# Nanobody mutations against an Hpt domain-containing protein

Target, an Hpt domain-containing protein from uncultured Sulfitobacter sp.: MKEPLEAAPEQSAVKAFSRMAPATVAEMLTIFPEEKLVDLVRKYVTDTSERLAKITEAGAAHDAKTIGEQAHSIKGSSLVLGFTDMAELARALEHRAREGQPCDDIISQIRSELADLVTCL

Starting nanobody binder, numbered sequentially along the chain: QVQLQESGGGLVQAGGSLRLSCAAAGRTFDIALYGWFRQAPGKEREFVGTMLPFFDSIYYADSVKGRFIISRDNAKNTVYLQMNSLKPEDTAVYYCAALRVDDATGAPSLYWGQGTQVTVSS

Predicted starting complex, target first:
Amino acid sequence: MKEPLEAAPEQSAVKAFSRMAPATVAEMLTIFPEEKLVDLVRKYVTDTSERLAKITEAGAAHDAKTIGEQAHSIKGSSLVLGFTDMAELARALEHRAREGQPCDDIISQIRSELADLVTCL
Amino acid sequence: QVQLQESGGGLVQAGGSLRLSCAAAGRTFDIALYGWFRQAPGKEREFVGTMLPFFDSIYYADSVKGRFIISRDNAKNTVYLQMNSLKPEDTAVYYCAALRVDDATGAPSLYWGQGTQVTVSS
Repeated sequence: MKEPLEAAPEQSAVKAFSRMAPATVAEMLTIFPEEKLVDLVRKYVTDTSERLAKITEAGAAHDAKTIGEQAHSIKGSSLVLGFTDMAELARALEHRAREGQPCDDIISQIRSELADLVTCL
Repeated sequence: QVQLQESGGGLVQAGGSLRLSCAAAGRTFDIALYGWFRQAPGKEREFVGTMLPFFDSIYYADSVKGRFIISRDNAKNTVYLQMNSLKPEDTAVYYCAALRVDDATGAPSLYWGQGTQVTVSS
């Protein structure tokens, strides 16, 4: 029961971009070949996962400075790719960390947003 | 707004090296991506490579990978394209591009430099 996968060439590109703002996808495709943009989205997921792990560790250590720095970076990379919901969450996390406010709820939301994005890859 | 100015082009023998510079001015802290492109006579503009400050990531077209190196001097707001092992097919006008993404709206704006000529003779 082996079928050739012949209808796959555009599925990863379409799904990978589905959570990006359409204007951003349009501009990025004037800059990148489609394949390279998919690679960049995969890199974003990996980088964001690593930053969330650092945020979790920093939370346990009561290191608000590190939380803020990692959130700032997630915001920047999210804006590049037009992941506007993630960018807004990252902005809120950065703000709360700098103000000494509770972060756990926003961290959970960021983790959930990333998990949803992974299903598109 | 962002203004980009390329420099460093010229004539070079095959196998030689050249370094291009792209000086950025204006609202540069919002730049999410720098790109290098080239256009040979009678051809469409093609991607050469890109640098994404927020990712510490650099990507290259297959045709230049291993020969071209993109780097940045943050103090000078300048991005470089070091071109090694140059071939006649690298002859083109080279353009710098920058993508600025508005922090509040997420709206992208793409800016281009004027270009610099690179000619590789055999």

All structures and outcomes here are computed predictions, and none has been checked by experiment.

## Design 1: F55D and L110I

Q: Do F55D and L110I tend to improve or spoil binding?

A: They are predicted to do neither, so the starting design remains the parent sequence. In CDR2, F55 packs against target L40, Y44, S77 and L81. Aspartate trades this for a salt bridge to target R51, close to the like-charged D47. In CDR3, I110 keeps target I31 and adds E27. The pose shifts, and gains may offset losses.

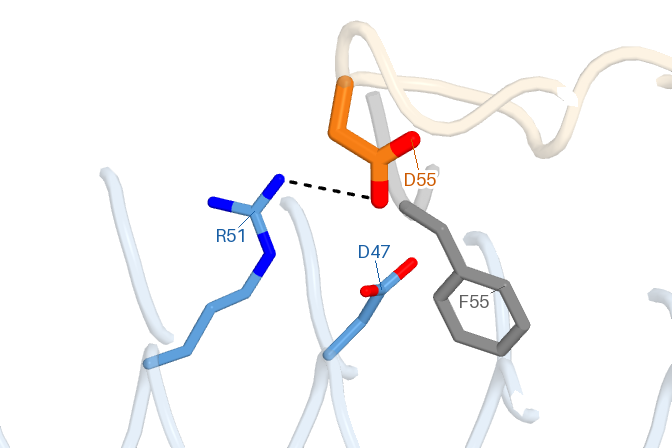
F55D near target D47 and R51, with the old binder laid onto the new pose; in close-ups, old side chains are gray, new ones orange and target residues blue. In every panel, a dashed line is a polar contact in that particular model; the description keeps to bonds found in a majority of the models.

## Design 2: S57Y and Y59D

Q: How would S57Y and Y59D change engagement with the target?

A: Predicted engagement is about the same, and neither is kept. Both sit in CDR2. S57 only grazes target K43, whereas tyrosine packs against L40 and K43. D59 gives up target L40 and forms a salt bridge with K36, near the acidic D39. The new ring may compensate for the one removed.

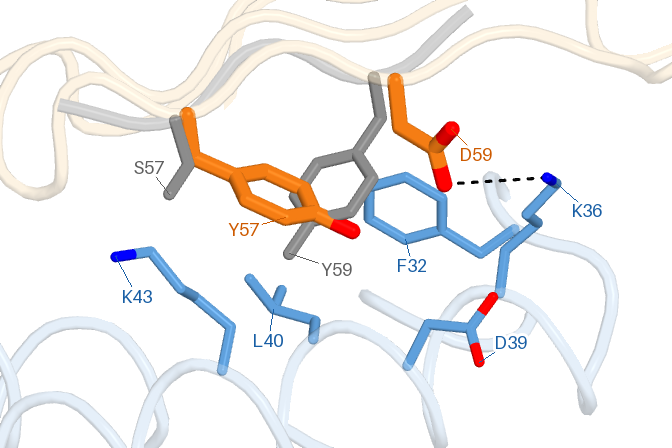
S57Y and Y59D with target F32, K36, D39, L40 and K43.

## Design 3: F54Q and F55L

Q: Would you expect F54Q and F55L to help the binder?

A: Yes, they are predicted to help greatly, and this becomes the parent sequence. In CDR2, Q54 keeps target G76 and exchanges S77 for V80. L55 retains target L40, Y44, S77 and L81 and adds D47, while binder Y59 gains target F32 and K36. Two adjacent rings may have been too bulky against these helices, though neither mutation can be credited alone.

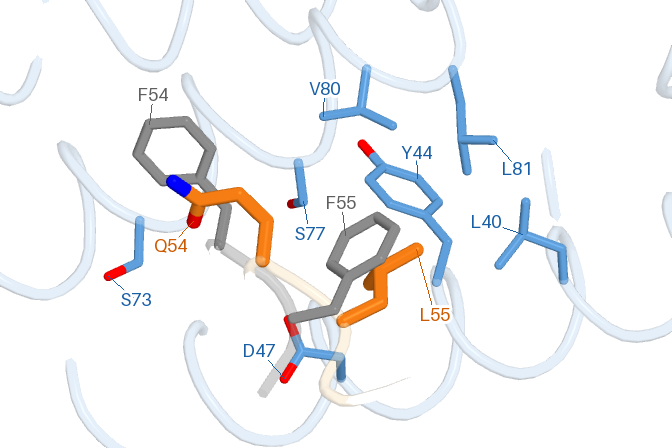
F54Q and F55L with target L40, Y44, D47, S73, S77, V80 and L81.

## Design 4: A32G and D102E

Q: Are A32G and D102E favourable or unfavourable for binding?

A: Unfavourable, by prediction, so both are dropped. In CDR1, the methyl group of A32 rests on target V80, which glycine scarcely reaches. CDR3 position 102 only brushes target L79 with either acid. Binder Q54 also loses V80, so thinner packing there is a plausible cause, although binder V101 gains that contact.

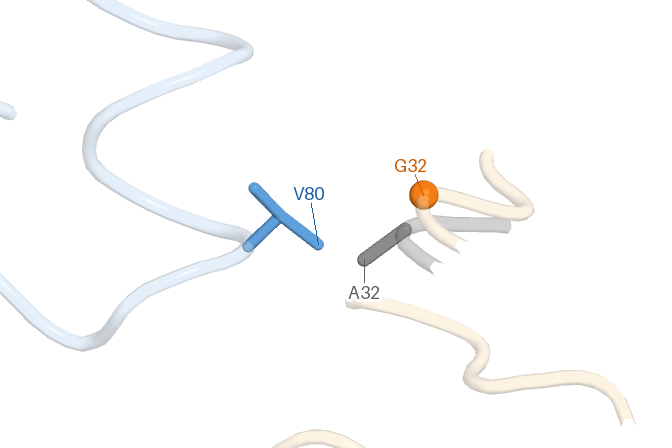
A32G beside target V80.

## Design 5: S57G and D103G

Q: Do S57G and D103G tend to improve or spoil binding?

A: They are predicted to spoil it badly, and the parent sequence stays. In CDR3, D103 makes a salt bridge to target K75 and a backbone hydrogen bond to R91. Glycine loses both, while G57 loses target K43. Removing a polar anchor and making two loops more flexible could each be costly.

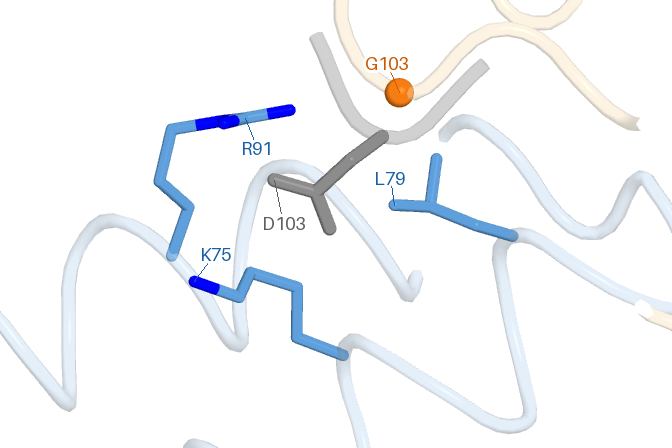
D103G with target K75, L79 and R91.

## Design 6: D102E and P108L

Q: How would D102E and P108L change engagement?

A: They greatly weaken predicted engagement and are discarded. In CDR3, P108 lies against target A23, T24 and E27, but leucine reaches only T24. E102 loses a faint contact with target L79, and binder L55 loses target L40. Proline's rigid ring may help shape the loop against the helix.

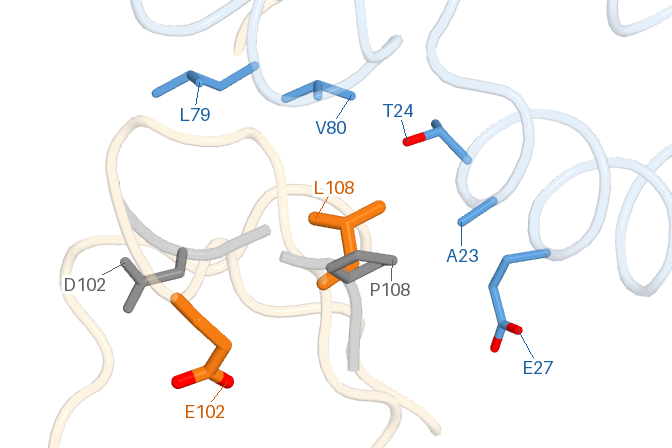
D102E and P108L with target A23, T24, E27, L79 and V80.

## Design 7: L55F and L110N

Q: Would you expect L55F and L110N to help?

A: No, they are expected to hinder binding and are not kept. Restoring F55 exchanges target D47 for V80. N110 still touches target I31 and adds hydrogen bonds to E27 and T30, while binder L99 loses E27. The contacts offer no clear cause, but new hydrogen bonds may not repay the cost of shedding water from polar groups.

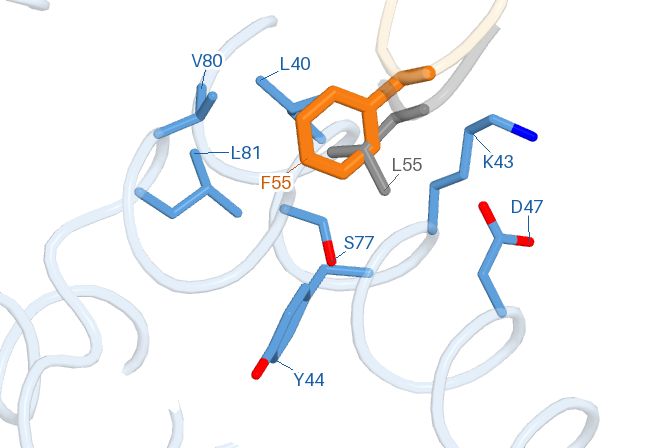
L55F with target L40, K43, Y44, D47, S77, V80 and L81.

## Design 8: D56L and Y59G

Q: Are D56L and Y59G favourable or unfavourable?

A: The prediction is unfavourable, leaving the parent sequence in place. Y59 spans target F32, K36 and L40, whereas glycine merely grazes K43. Also in CDR2, D56 brushes target K43, and leucine finds no lasting partner. Losing the broad tyrosine surface seems the likelier cost.

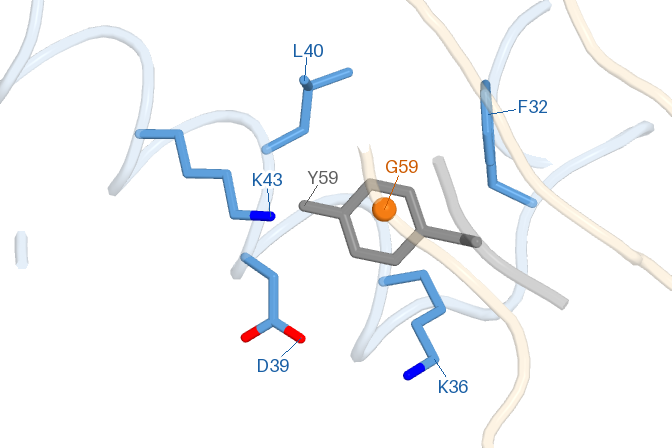
Y59G with target F32, K36, D39, L40 and K43.

## Design 9: T50I and S57T

Q: Do T50I and S57T tend to improve or spoil binding?

A: They spoil predicted binding severely and are set aside. Both CDR2 positions keep their partners, target F32 for position 50 and K43 for position 57. Nearby, binder L55 loses target L40 and Y59 loses F32. The larger side chains might displace their neighbours, but the contacts hardly explain so large a drop.

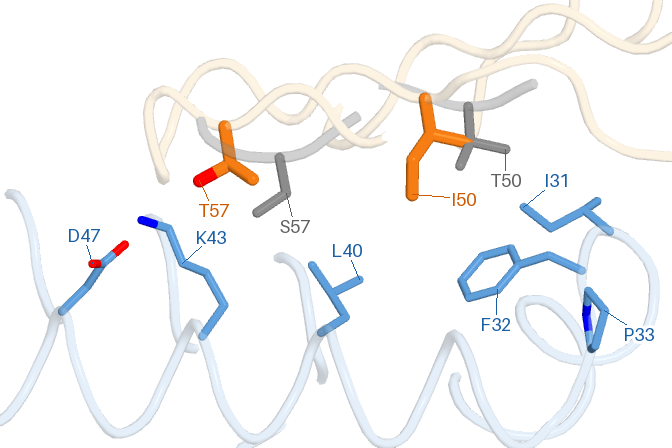
T50I and S57T with target I31, F32, P33, L40, K43 and D47.

## Design 10: L33Y and D103I

Q: How would L33Y and D103I change engagement?

A: Modelled engagement is much weaker, so neither carries forward. In CDR1, L33 fits against the hydrophobic target residues M28, I31 and F32, while tyrosine keeps only I31, perhaps because its ring is too large. I103 packs on target L79 but gives up the bonds to K75 and R91.

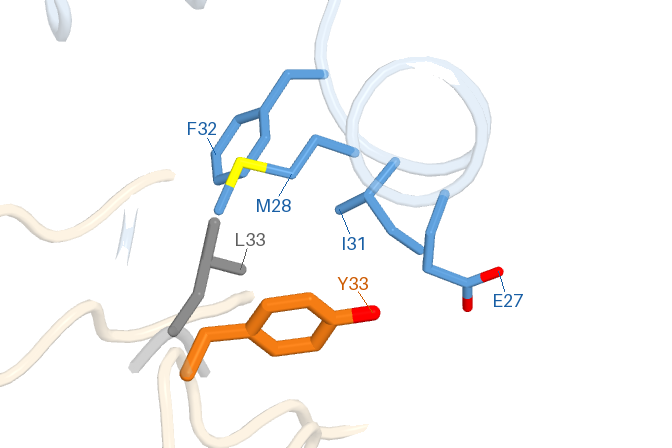
L33Y with target E27, M28, I31 and F32.

## Design 11: S57T and Y59K

Q: Would you expect S57T and Y59K to help?

A: No, they are predicted to hinder binding greatly and are dropped. In the parent sequence, S57 contacts target K43, and Y59 covers F32, K36 and L40. The new complex cannot be placed reliably, so its contacts are unknown. Repulsion between K59 and target K36 and K43 is one possibility.

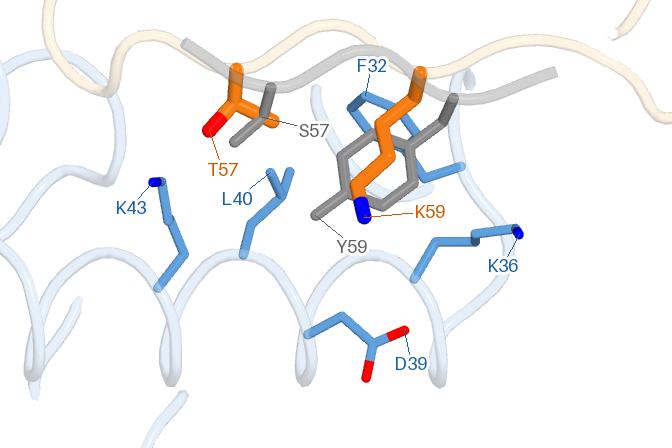
S57T and Y59K with target F32, K36, D39, L40 and K43.

## Design 12: Q54N and D103E

Q: Are Q54N and D103E favourable or unfavourable?

A: They are computed to be unfavourable, and the parent sequence stands. N54 keeps target G76, trades V80 for S77 and gains a backbone hydrogen bond to R51. E103 preserves the negative charge yet loses the bonds to target K75 and R91, suggesting that side-chain length matters here too.

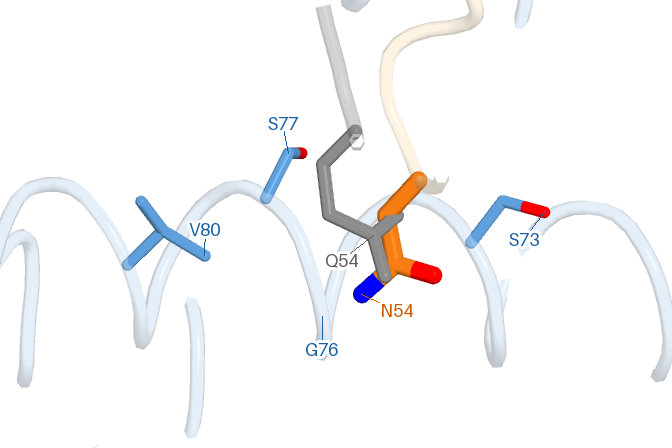
Q54N with target S73, G76, S77 and V80.

## Design 13: L33K and D56W

Q: Do L33K and D56W tend to improve or spoil binding?

A: They are predicted to spoil it badly, and both are discarded. No reliable pose emerges, so any explanation is tentative. Lysine would bring a charge to where L33 meets hydrophobic target M28, I31 and F32. Tryptophan adds bulk where D56 only skims target K43.

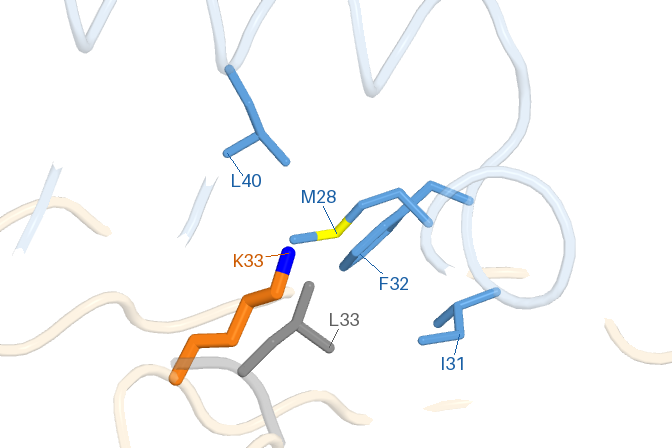
L33K with target M28, I31, F32 and L40.

## Design 14: L33M and Q54L

Q: How would L33M and Q54L change engagement?

A: They strengthen predicted engagement, making this the new parent sequence. M33 keeps target M28, I31 and F32, and its flexible chain may fit them more closely. L54 keeps target G76 and swaps V80 for S77, where a nonpolar side chain may be easier to bury. Binder V101 gains target V80 and L110 gains T30, while P108 loses A23 and T24. The benefit belongs to the pair.

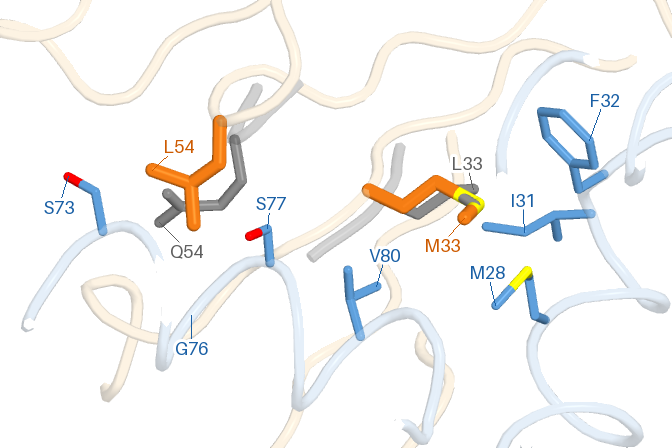
L33M and Q54L with target M28, I31, F32, S73, G76, S77 and V80.

## Design 15: P108L and L110N

Q: Would you expect P108L and L110N to help?

A: No, a large loss is predicted, and neither is kept. P108 packs against target E27, whereas leucine just brushes T24. N110 replaces packing on target T30 and I31 with a hydrogen bond to E27. Binder L99 also loses target M28, suggesting that CDR3 sits less snugly on this helix.

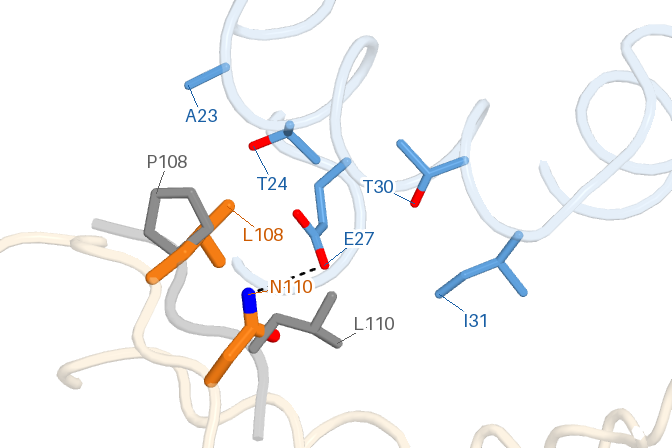
P108L and L110N with target A23, T24, E27, T30 and I31.

## Design 16: Y59D and V101M

Q: Are Y59D and V101M favourable or unfavourable?

A: Strongly unfavourable in the prediction, so the parent sequence stays. Y59 now packs against target F32, K36, D39, L40 and K43 and hydrogen-bonds to D39. Aspartate substitutes salt bridges to K36 and K43 but lies near D39's negative charge. In CDR3, M101 keeps target L79 and V80, while D103 loses K75. Unlike design 2, this one has no tyrosine at 57, which might otherwise compensate.

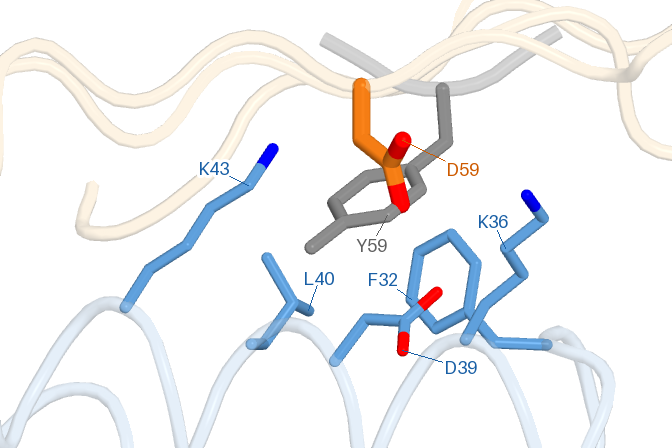
Y59D with target F32, K36, D39, L40 and K43.

## Design 17: L55F and S109Y

Q: Do L55F and S109Y tend to improve or spoil binding?

A: They tend to spoil predicted binding and are dropped. F55 gains target V80 and L81 and loses D47, while CDR3 position 109 has no lasting contact before or after. Binder Y59 loses its hydrogen bond to target D39, and D103 its bonds to K75 and R91. Either added ring could be disturbing the fit at a distance.

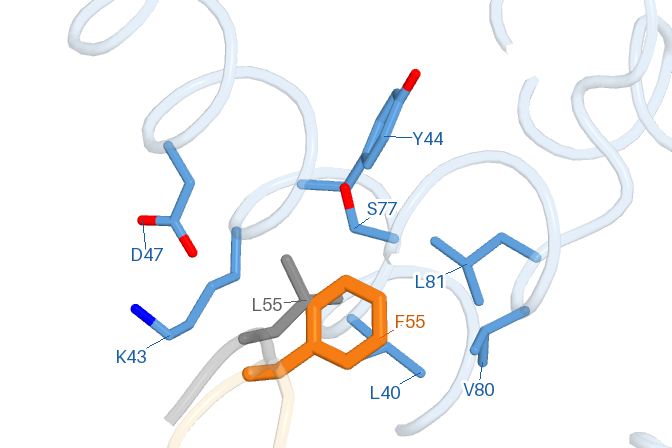
L55F with target L40, K43, Y44, D47, S77, V80 and L81.

## Design 18: S57D and D103V

Q: How would S57D and D103V change engagement?

A: They sharply weaken predicted engagement and are not kept. S57 lightly touches target L40 and K43, while aspartate packs against both and forms salt bridges with K36 and K43. However, V103 loses target K75 and R91, and binder L55 and Y59 both lose L40. The new charge pairs apparently cannot cover these losses.

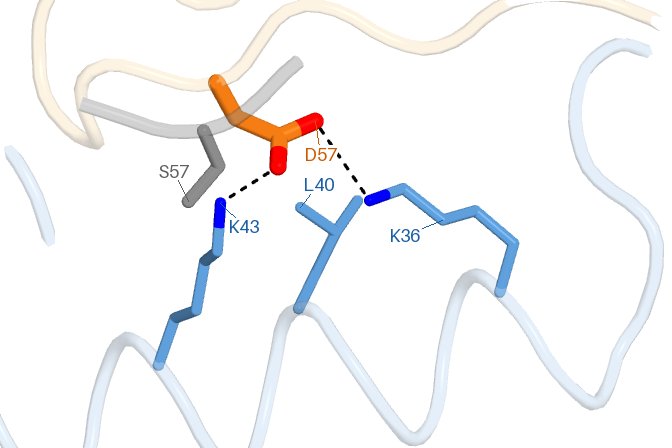
S57D with target K36, L40 and K43.

## What the predictions favour for this target

Design 14 is the best overall and is predicted to bind far better than the start, with a confidently modelled interface. It carries L33M, F54L and F55L.

Final sequence: QVQLQESGGGLVQAGGSLRLSCAAAGRTFDIAMYGWFRQAPGKEREFVGTMLPLLDSIYYADSVKGRFIISRDNAKNTVYLQMNSLKPEDTAVYYCAALRVDDATGAPSLYWGQGTQVTVSS

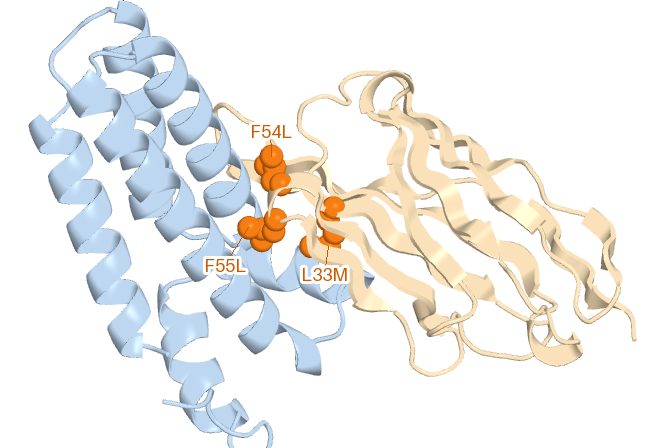
The whole final complex, with the target pale blue, the binder pale orange and the side chains that differ from the start as orange spheres.

Because the mutations come in pairs, preferences at single positions are inferences. The predictions favour medium-sized nonpolar side chains at the core: binder M33 against target M28, I31 and F32, L54 against G76 and S77, and L55 against L40, Y44, D47 and S77. Binder A32 and V101 cover target V80, while P108 and L110 lie along the helix bearing E27, T30 and I31.

They also favour two polar anchors. Binder Y59 combines broad packing with a hydrogen bond to target D39, and D103 engages target K75 and R91. Every design that replaces D103 fares worse, even with glutamate.

The predictions argue against a ring or positive charge at binder position 33, a return to phenylalanine at 55, glycine or lysine at 59, leucine at 108 and asparagine at 110. Avoid trading established packing for new salt bridges or hydrogen bonds, since no such exchange here improves predicted binding.